Reading a nanobody's interface on a copper chaperone, one candidate at a time

Target, the copper chaperone PCu(A)C from an unclassified Marinobacterium: MKRVLIASLLLSSMAQADIEISDQRVRLVPPGQKMTGAFMNIKNTGSDLKVVSAESSISEVVELHTHIKDGEVMRMRKIPAIELPANETTVLQPGSLHVMFINLKQNLTLGQDIDLKLNFSDGSSQQLSVPVKEVMKPGMQKMAGHNDGHSDMKHGEMKHN
Binder, the starting nanobody: QVQLQESGGGLVQAGESLRLSCAASGGTSRVFAMGWFRQAPGKEREFVASIEIVFDLTYAMDFVKGRFTISRDNSKNTLYLQMNSLKPEDTAVYYCAAGNTPRDSTTEGLYQYWGQGTQVTVSS

Predicted structure:
Amino acid sequence: MKRVLIASLLLSSMAQADIEISDQRVRLVPPGQKMTGAFMNIKNTGSDLKVVSAESSISEVVELHTHIKDGEVMRMRKIPAIELPANETTVLQPGSLHVMFINLKQNLTLGQDIDLKLNFSDGSSQQLSVPVKEVMKPGMQKMAGHNDGHSDMKHGEMKHN
Amino acid sequence: QVQLQESGGGLVQAGESLRLSCAASGGTSRVFAMGWFRQAPGKEREFVASIEIVFDLTYAMDFVKGRFTISRDNSKNTLYLQMNSLKPEDTAVYYCAAGNTPRDSTTEGLYQYWGQGTQVTVSS
């Protein structure tokens, strides 16, 4: 008579060991700002998985977002999950996938560690301690020079159309 | 509440440039995005360009890409729209807007605060 139902319980804890997170950072924002984002690389060495939600004590709301092209414009959108394909690294970065913090409960300071819990589609989770850093858009640092506001275009070589 | 005041509109000839300014005051700490919209006579108001204050990401409609540049000065709480190579079809009232909904910076309905508008007229 006896039963071997016990062995099935051991399998549920292994999914977290297949997820390797690196380059995690929370964007520093000025005092008083109530929103920011977190970015990271998520390497999945296991089966297909998803981040389905996230939690942090630093804000009232934490959402999963991406930026998508919708017709003629780019839009930031809340998404129900971040896909983590097997044997791939998924990149969360400005202008793409990210974790969004809404209604921050305190000001952020450079180097502060922020608690962030990622919940996965298999019921597992991973607890992170994420430093606040200055975060810039990858590879686009000087397109902002056109938004600079001291555009003293004093040369007359500008083409007129 | 957030208050917005535009300036810099006027009459110019085709091919010339203008820079619009929008001074923001009040409770701007909750602002996710600021943007420019325009309304030509007899037309619906349309999105022109925006900036996500939180991430410093900019968006612009294809019809103004390469000609209009959105920017801001954090120290002055001021949003700018640099408009180059102006065409008669750019003639419109230009509105500055601010929104606190962190979902979309290009949809008019997600902007809660609006300026009174500034007229831009481009003669041929």

Proteins of this family carry copper outside the cytoplasm. Everything below, structures and outcomes alike, is computed by a model rather than measured, so whether any of these designs really binds is unknown. Numbering runs sequentially along each chain as shown.

The site is a face of the target built largely from strands and rich in methionine and histidine. In the starting model, the binder's Phe32 (CDR1) and Phe55 (CDR2) rest against a greasy patch that includes the target's Met35, Met76 and Met100, and Pro102 (CDR3) lies against Met35 and Ile102. Charges surround this patch. The binder's Asp56 pairs with the target's Arg27, Arg103 with Glu63, and Asp104 with Arg75. Glu52 and Tyr59 hydrogen-bond to the target's His67. The starting nanobody is the first incumbent, and each candidate is compared with the incumbent of its moment.

Q: What do Leu57→Tyr in CDR2 and Thr107→Asp in CDR3 do together?

A: Predicted affinity falls, and the incumbent stays. Leu57 lies against the target's His67, while Thr107 only grazes Arg75. The model does not place either new side chain reliably, so the contacts don't explain the drop or say which edit matters more.

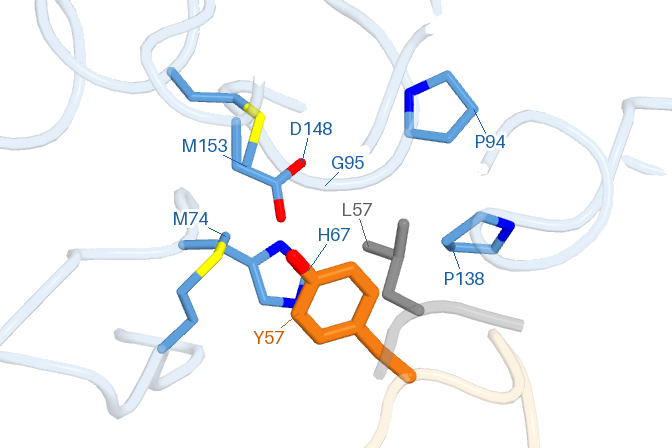
Close-up of Leu57→Tyr, old side chain gray and new one orange, with target residues including His67, Met74 and Pro138 in blue. Here and below, any dashes link polar atoms that lie close in one sampled model; a bond that most other predictions lack is treated as absent in the text.

Q: How does the incumbent respond to Arg30→Asp in CDR1 with Gly99→Leu in CDR3?

A: The pair is predicted to improve binding, and this candidate becomes the incumbent. Residue 30 makes only slight contact with the target's Lys34 and Met35, before and after. An acidic side chain probably suits the neighborhood of Lys34 better than a second positive charge. Residue 99 has no steady target contact in either form. Elsewhere, the binder's Pro102 now also reaches Met100, while Asp56 loses its salt bridge with Arg27. The two edits are not separated, so neither earns the credit alone.

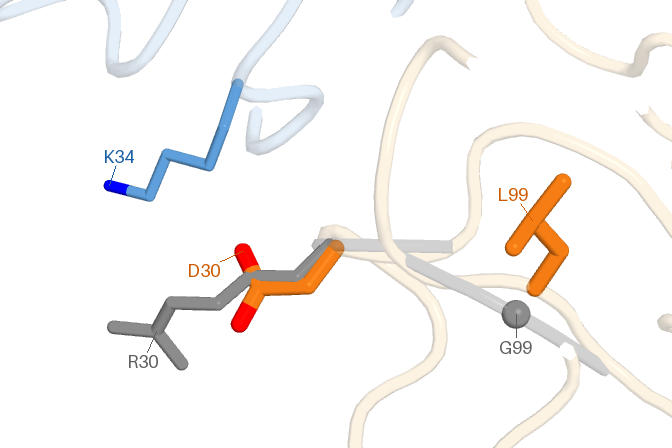
Close-up of Arg30→Asp and Gly99→Leu, with the target's Lys34.

Q: Next come two neighbors in CDR3, Arg103→Leu and Asp104→Glu. What is their effect?

A: The calculation strongly disfavors them, and the incumbent stays. Arg103 forms a salt bridge with the target's Glu63; Leu103 has no charge to offer and only grazes Met76, a likely part of the loss. Glu104 keeps the contact and salt bridge with Arg75 that Asp104 has, and adds a backbone-to-backbone hydrogen bond with Met76. The whole pose also shifts, so the blame cannot be neatly assigned.

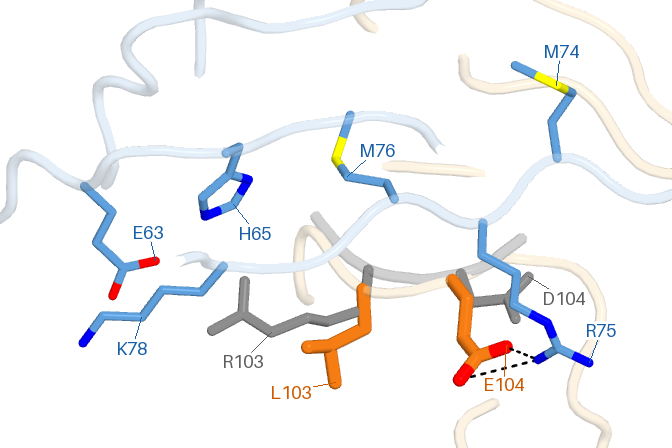
Close-up of Asp104→Glu and Arg103→Leu, with target residues including Glu63, Arg75 and Met76.

Q: Suppose Ser29→Thr in CDR1 is joined by Asp104→Tyr in CDR3. Where does predicted binding go?

A: It is greatly reduced, and the incumbent stays. Asp104 pairs with the target's Arg75, and tyrosine has no negative charge with which to replace that salt bridge, a plausible reason for the fall. Ser29 sits against Gly32 and shares a backbone-to-backbone hydrogen bond with Lys34. Neither replacement is confidently placed, and the share due to Ser29→Thr stays unknown.

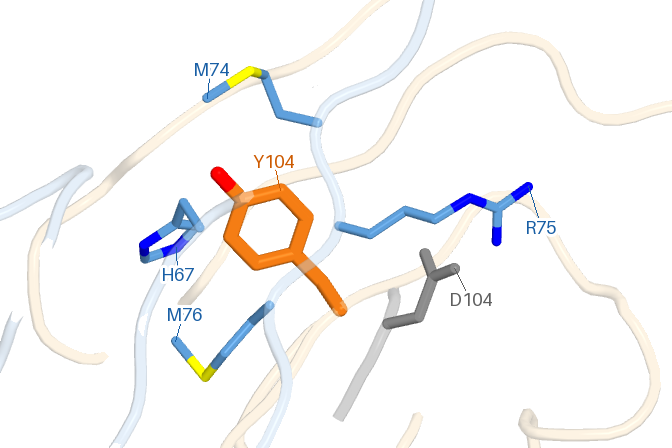
Close-up of Asp104→Tyr, laid onto the earlier design's pose, with the target's His67, Met74, Arg75 and Met76.

Q: What follows from Val54→Glu in CDR2 and Asn100→Met in CDR3?

A: Predicted affinity falls steeply, and the incumbent stays. Val54 rests against the target's Gln33, Met35 and Thr36, and its backbone hydrogen-bonds to Arg27. Glu54 keeps that backbone bond and gains a salt bridge with Arg27, but gives up the other three contacts. The pose moves too: the binder's Phe55 leaves Thr36 and Gly37 for Pro94 and Val135, Ser29 loses its bond with Lys34, and Lys65 settles against Glu72. A charged side chain is probably a poor match for the surface around Met35. Residue 100 grazes Met35 in both forms.

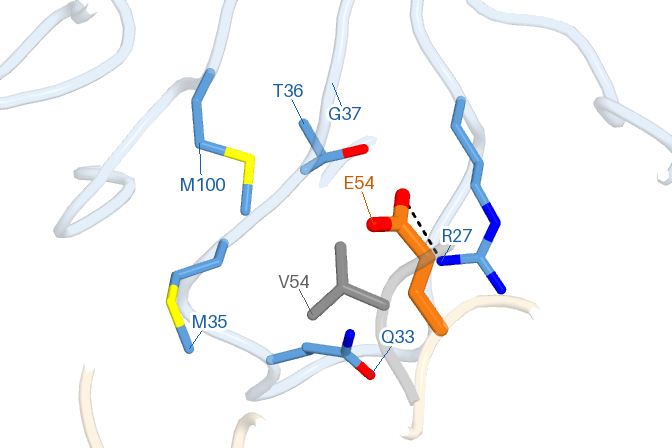
Close-up of Val54→Glu, with target residues including Arg27, Gln33, Met35 and Thr36.

Q: Can the incumbent take Leu57→Phe in CDR2 together with Pro102→Arg in CDR3?

A: This pair is predicted to be strongly deleterious, and the incumbent stays. Pro102 nestles among the target's Met35, His65, Met100 and Ile102, a mostly nonpolar setting that likely suits a charged arginine poorly. Leu57 now lies against Pro138. Neither new side chain has a dependable position in the model, so the effect of Leu57→Phe cannot be read separately.

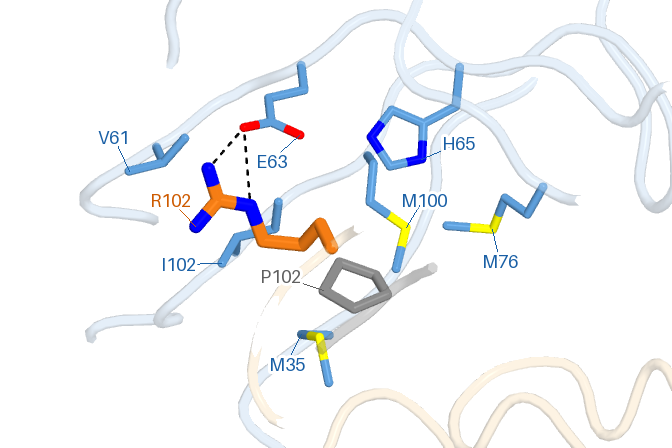
Close-up of Pro102→Arg, with target residues including Met35, His65, Met100 and Ile102.

Q: And if residue 102 stays nonpolar, with Pro102→Leu alongside Asp104→Thr, both in CDR3?

A: Predicted binding is again much reduced, and the incumbent stays. Leucine is greasy like proline, yet the model gives it no trustworthy placement against the target's Met35, His65, Met100 and Ile102. Thr104 is not placed reliably either, and it lacks the negative charge that Asp104 uses to pair with Arg75. That missing charge may account for much of the result, though the pair leaves Pro102→Leu untested on its own.

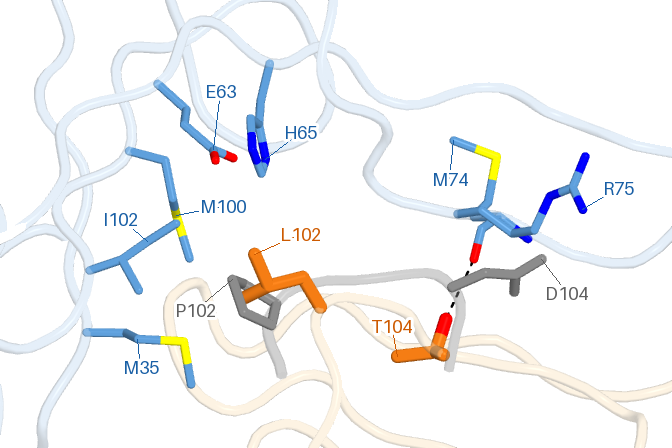
Close-up of Pro102→Leu and Asp104→Thr, with target residues including Met35, His65, Arg75 and Met100.

Q: What does the model make of Phe32→Leu in CDR1 with Leu57→Phe in CDR2?

A: It predicts a large loss of affinity, and the incumbent stays. Phe32 lies across three target methionines: Met35, Met76 and Met100. Leucine is smaller and has no aromatic ring, so it probably covers them less well. Leu57 touches Pro138. Both replacements lack a settled position, and the two effects remain entangled.

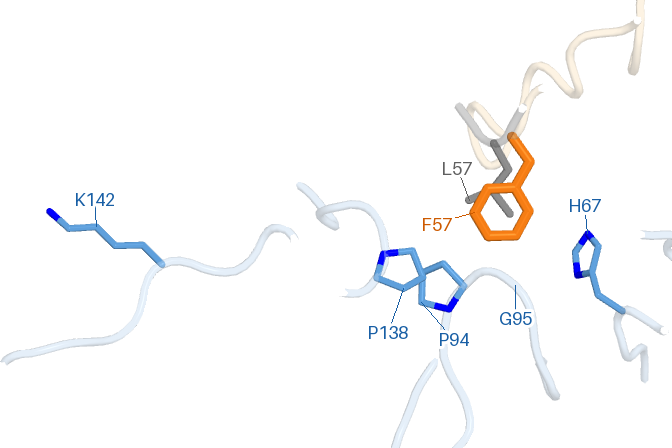
Close-up of Leu57→Phe, with target residues including His67, Pro94 and Pro138.

Q: Two CDR2 edits come next, Glu52→Val and Phe55→Trp. How do they fare?

A: They are predicted to impair binding badly, and the incumbent stays. Glu52 hydrogen-bonds to the target's His67 and rests against it; valine's side chain cannot form such a bond, which may be part of the cost. Phe55 is the most broadly buried contact, meeting Arg27, Thr36, Gly37, Phe39, Met76, His98 and Met100. Tryptophan is also aromatic but larger, and the model cannot place it with confidence.

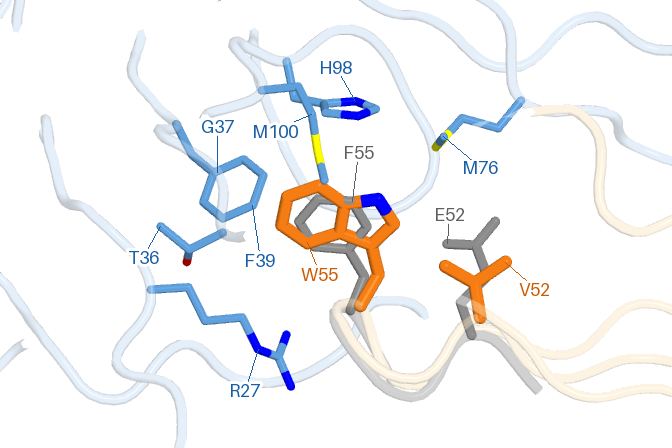
Close-up of Phe55→Trp and Glu52→Val, with target residues including Arg27, Phe39, Met76 and Met100.

Q: What if Asp30→Tyr in CDR1 is paired with Glu52→Gly in CDR2?

A: The calculation disfavors this by a wide margin, and the incumbent stays. Tyr30 makes fuller contact with the target's Lys34 than Asp30 does, and after a shift in the pose the binder's Asp56 regains its salt bridge with Arg27. Gly52, however, has no steady target contact. Without a side chain it cannot replace Glu52's hydrogen bond to His67, a likely contributor to the loss.

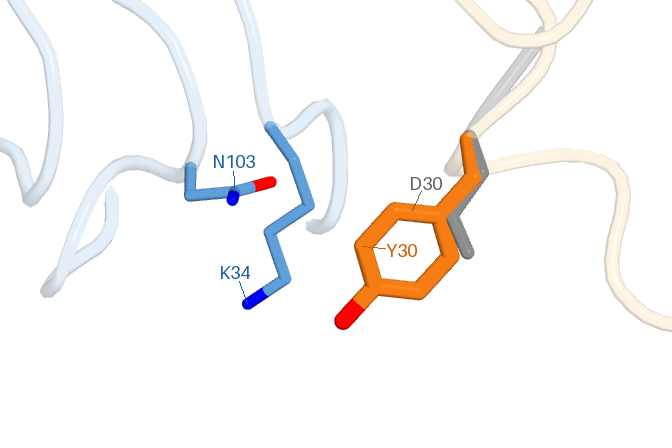
Close-up of Asp30→Tyr, with the target's Lys34 and Asn103.

Q: How do Asp56→Tyr in CDR2 and Pro102→Phe in CDR3 change the prediction?

A: Predicted affinity drops sharply, and the incumbent stays. In this incumbent Asp56 forms a salt bridge with the target's Lys137, which an uncharged tyrosine cannot keep; that probably hurts. Pro102 still sits among Met35, His65, Met100 and Ile102, and Phe102 finds no confident place there. Which edit costs more is unresolved.

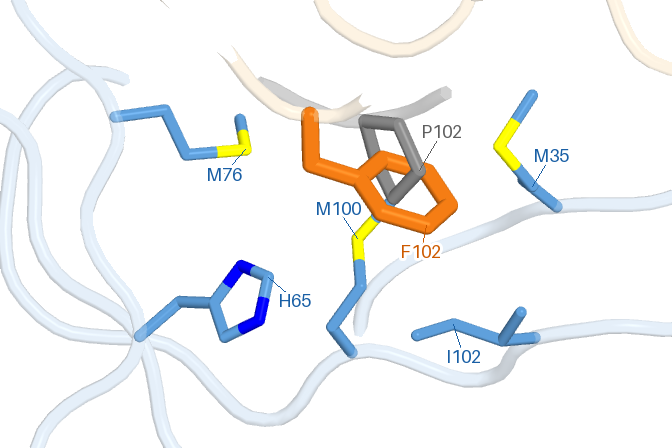
Close-up of Pro102→Phe, with target residues including Met35, His65, Met100 and Ile102.

Q: What comes of Leu57→Tyr in CDR2 with Pro102→Gly in CDR3?

A: Predicted binding is far weaker, and the incumbent stays. Glycine has no side chain to fill Pro102's place against the target's Met35, His65, Met100 and Ile102, which is a plausible cause. Leu57 lies against Pro138, and the model is unsure where Tyr57 goes, so its share is unclear.

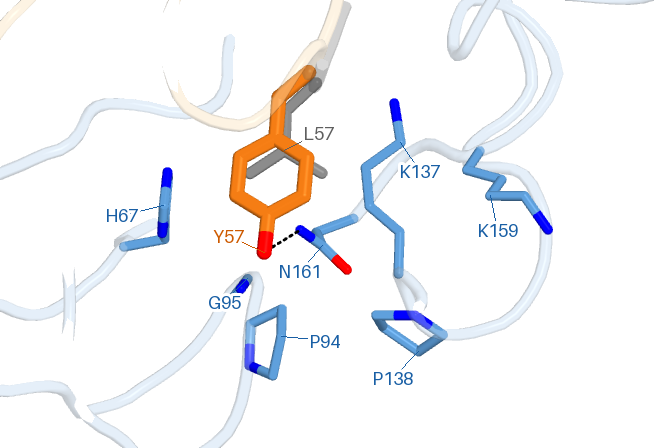
Close-up of Leu57→Tyr, with target residues including His67, Lys137 and Pro138.

Q: Now Tyr59→Arg in CDR2 and Glu108→Pro in CDR3. Which way does the prediction move?

A: Predicted affinity rises, and this candidate becomes the incumbent. Tyr59 hydrogen-bonds to the target's His67 and rests against Met74. Arg59 instead uses its side chain to hydrogen-bond to the backbone of Met74. One bond replaces another, so the contacts don't clearly explain the gain. Residue 108 has no steady target contact in either form, and the edits are not tested apart.

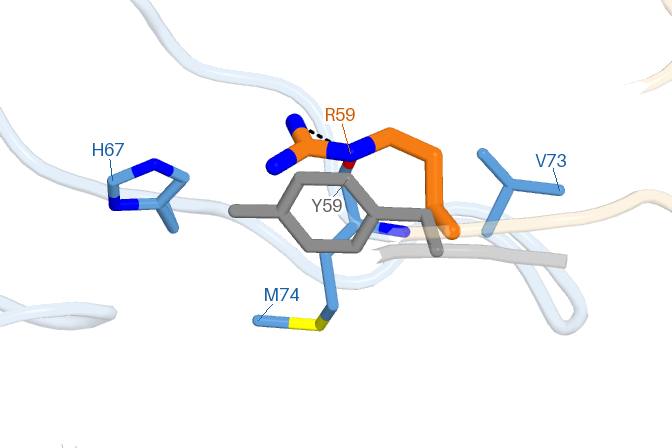
Close-up of Tyr59→Arg, with the target's His67, Val73 and Met74.

Q: What do Ser29→Asp in CDR1 and Thr106→Asn in CDR3 bring?

A: Together they are predicted to be deleterious, and the incumbent stays. Asp29 still sits against the target's Gly32, as Ser29 does. Thr106 rests against Val73 and hydrogen-bonds to Arg75, whereas Asn106 only lies against Arg75. Asparagine, being more polar, is probably less at home beside Val73. The binder's Arg59 gains contact with Met74, but Val31 loses its backbone hydrogen bond to Gln33.

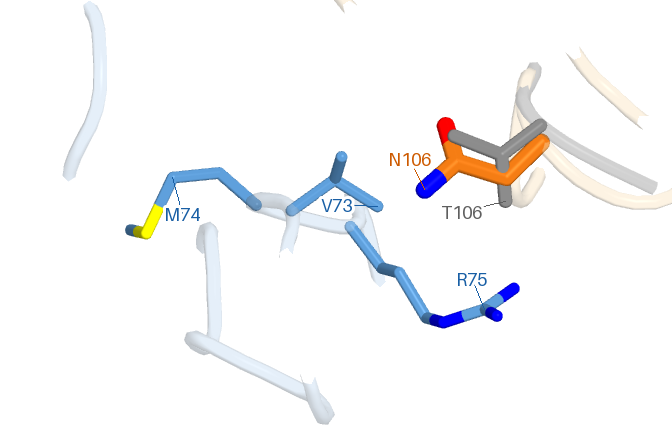
Close-up of Thr106→Asn, with the target's Val73, Met74 and Arg75.

Q: Would larger aromatics help in CDR2, as Val54→Tyr and Thr58→Trp?

A: No: binding is predicted to suffer heavily, and the incumbent stays. Tyr54 touches the target's Met35, Thr36 and Met100, and hydrogen-bonds to Thr36 and to the backbone of Gly37. Trp58 gains contact with Met143, where Thr58 has no steady contact. Yet Val54's backbone bond to Arg27 and its contact with Gln33 disappear, as do Ser29's contact with Gly32, Val31's bond to Gln33 and Phe55's contact with Thr36. The losses may outweigh the gains, but the contacts alone don't settle it.

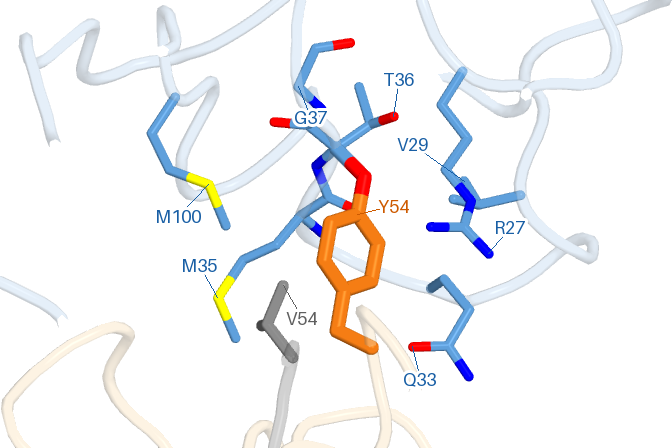
Close-up of Val54→Tyr, with target residues including Arg27, Met35, Thr36 and Gly37.

The best design overall is therefore the incumbent carrying Arg30→Asp, Gly99→Leu, Tyr59→Arg and Glu108→Pro. Its predicted affinity is far better than the starting design's, and the model is moderately confident in its interface.

Final design: QVQLQESGGGLVQAGESLRLSCAASGGTSDVFAMGWFRQAPGKEREFVASIEIVFDLTRAMDFVKGRFTISRDNSKNTLYLQMNSLKPEDTAVYYCAALNTPRDSTTPGLYQYWGQGTQVTVSS

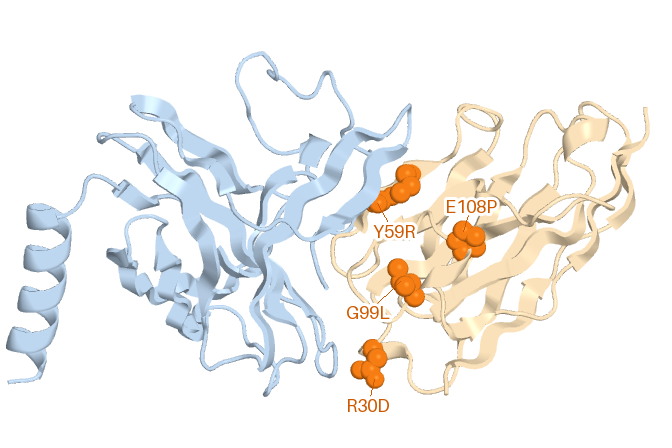
The whole final complex, target pale blue and binder pale orange, with side chains that differ from the start shown as orange spheres.

What does this target want from a binder? The predictions favor a greasy center ringed by matched charges. Phe32 and Phe55 carry the center, covering the target's methionines with aromatic rings; the smaller Leu32 and larger Trp55 each appear only in losing pairs. Pro102 belongs to the same patch. Arginine, leucine, phenylalanine and glycine all lose there, though always beside another edit, so proline is favored rather than proven. Val54 fits as a small nonpolar residue, and neither glutamate nor tyrosine betters it, despite new bonds.

Around the center, the predictions favor an acid at 104 facing the target's Arg75, arginine at 103 facing Glu63, an acid at 56 near Lys137, and Glu52 bonded to His67. Thr106 suits Val73 and Arg75. At the edge, aspartate at 30 near Lys34 and arginine at 59 near Met74 come with the gains, each with a partner edit that touches nothing steadily. Leu57 is best left alone for now, since its aromatic replacements appear only in losing pairs.

What to avoid, on these predictions, is removing a charge that has a partner, putting a charge into the methionine patch, or trusting new contacts without asking what they displace.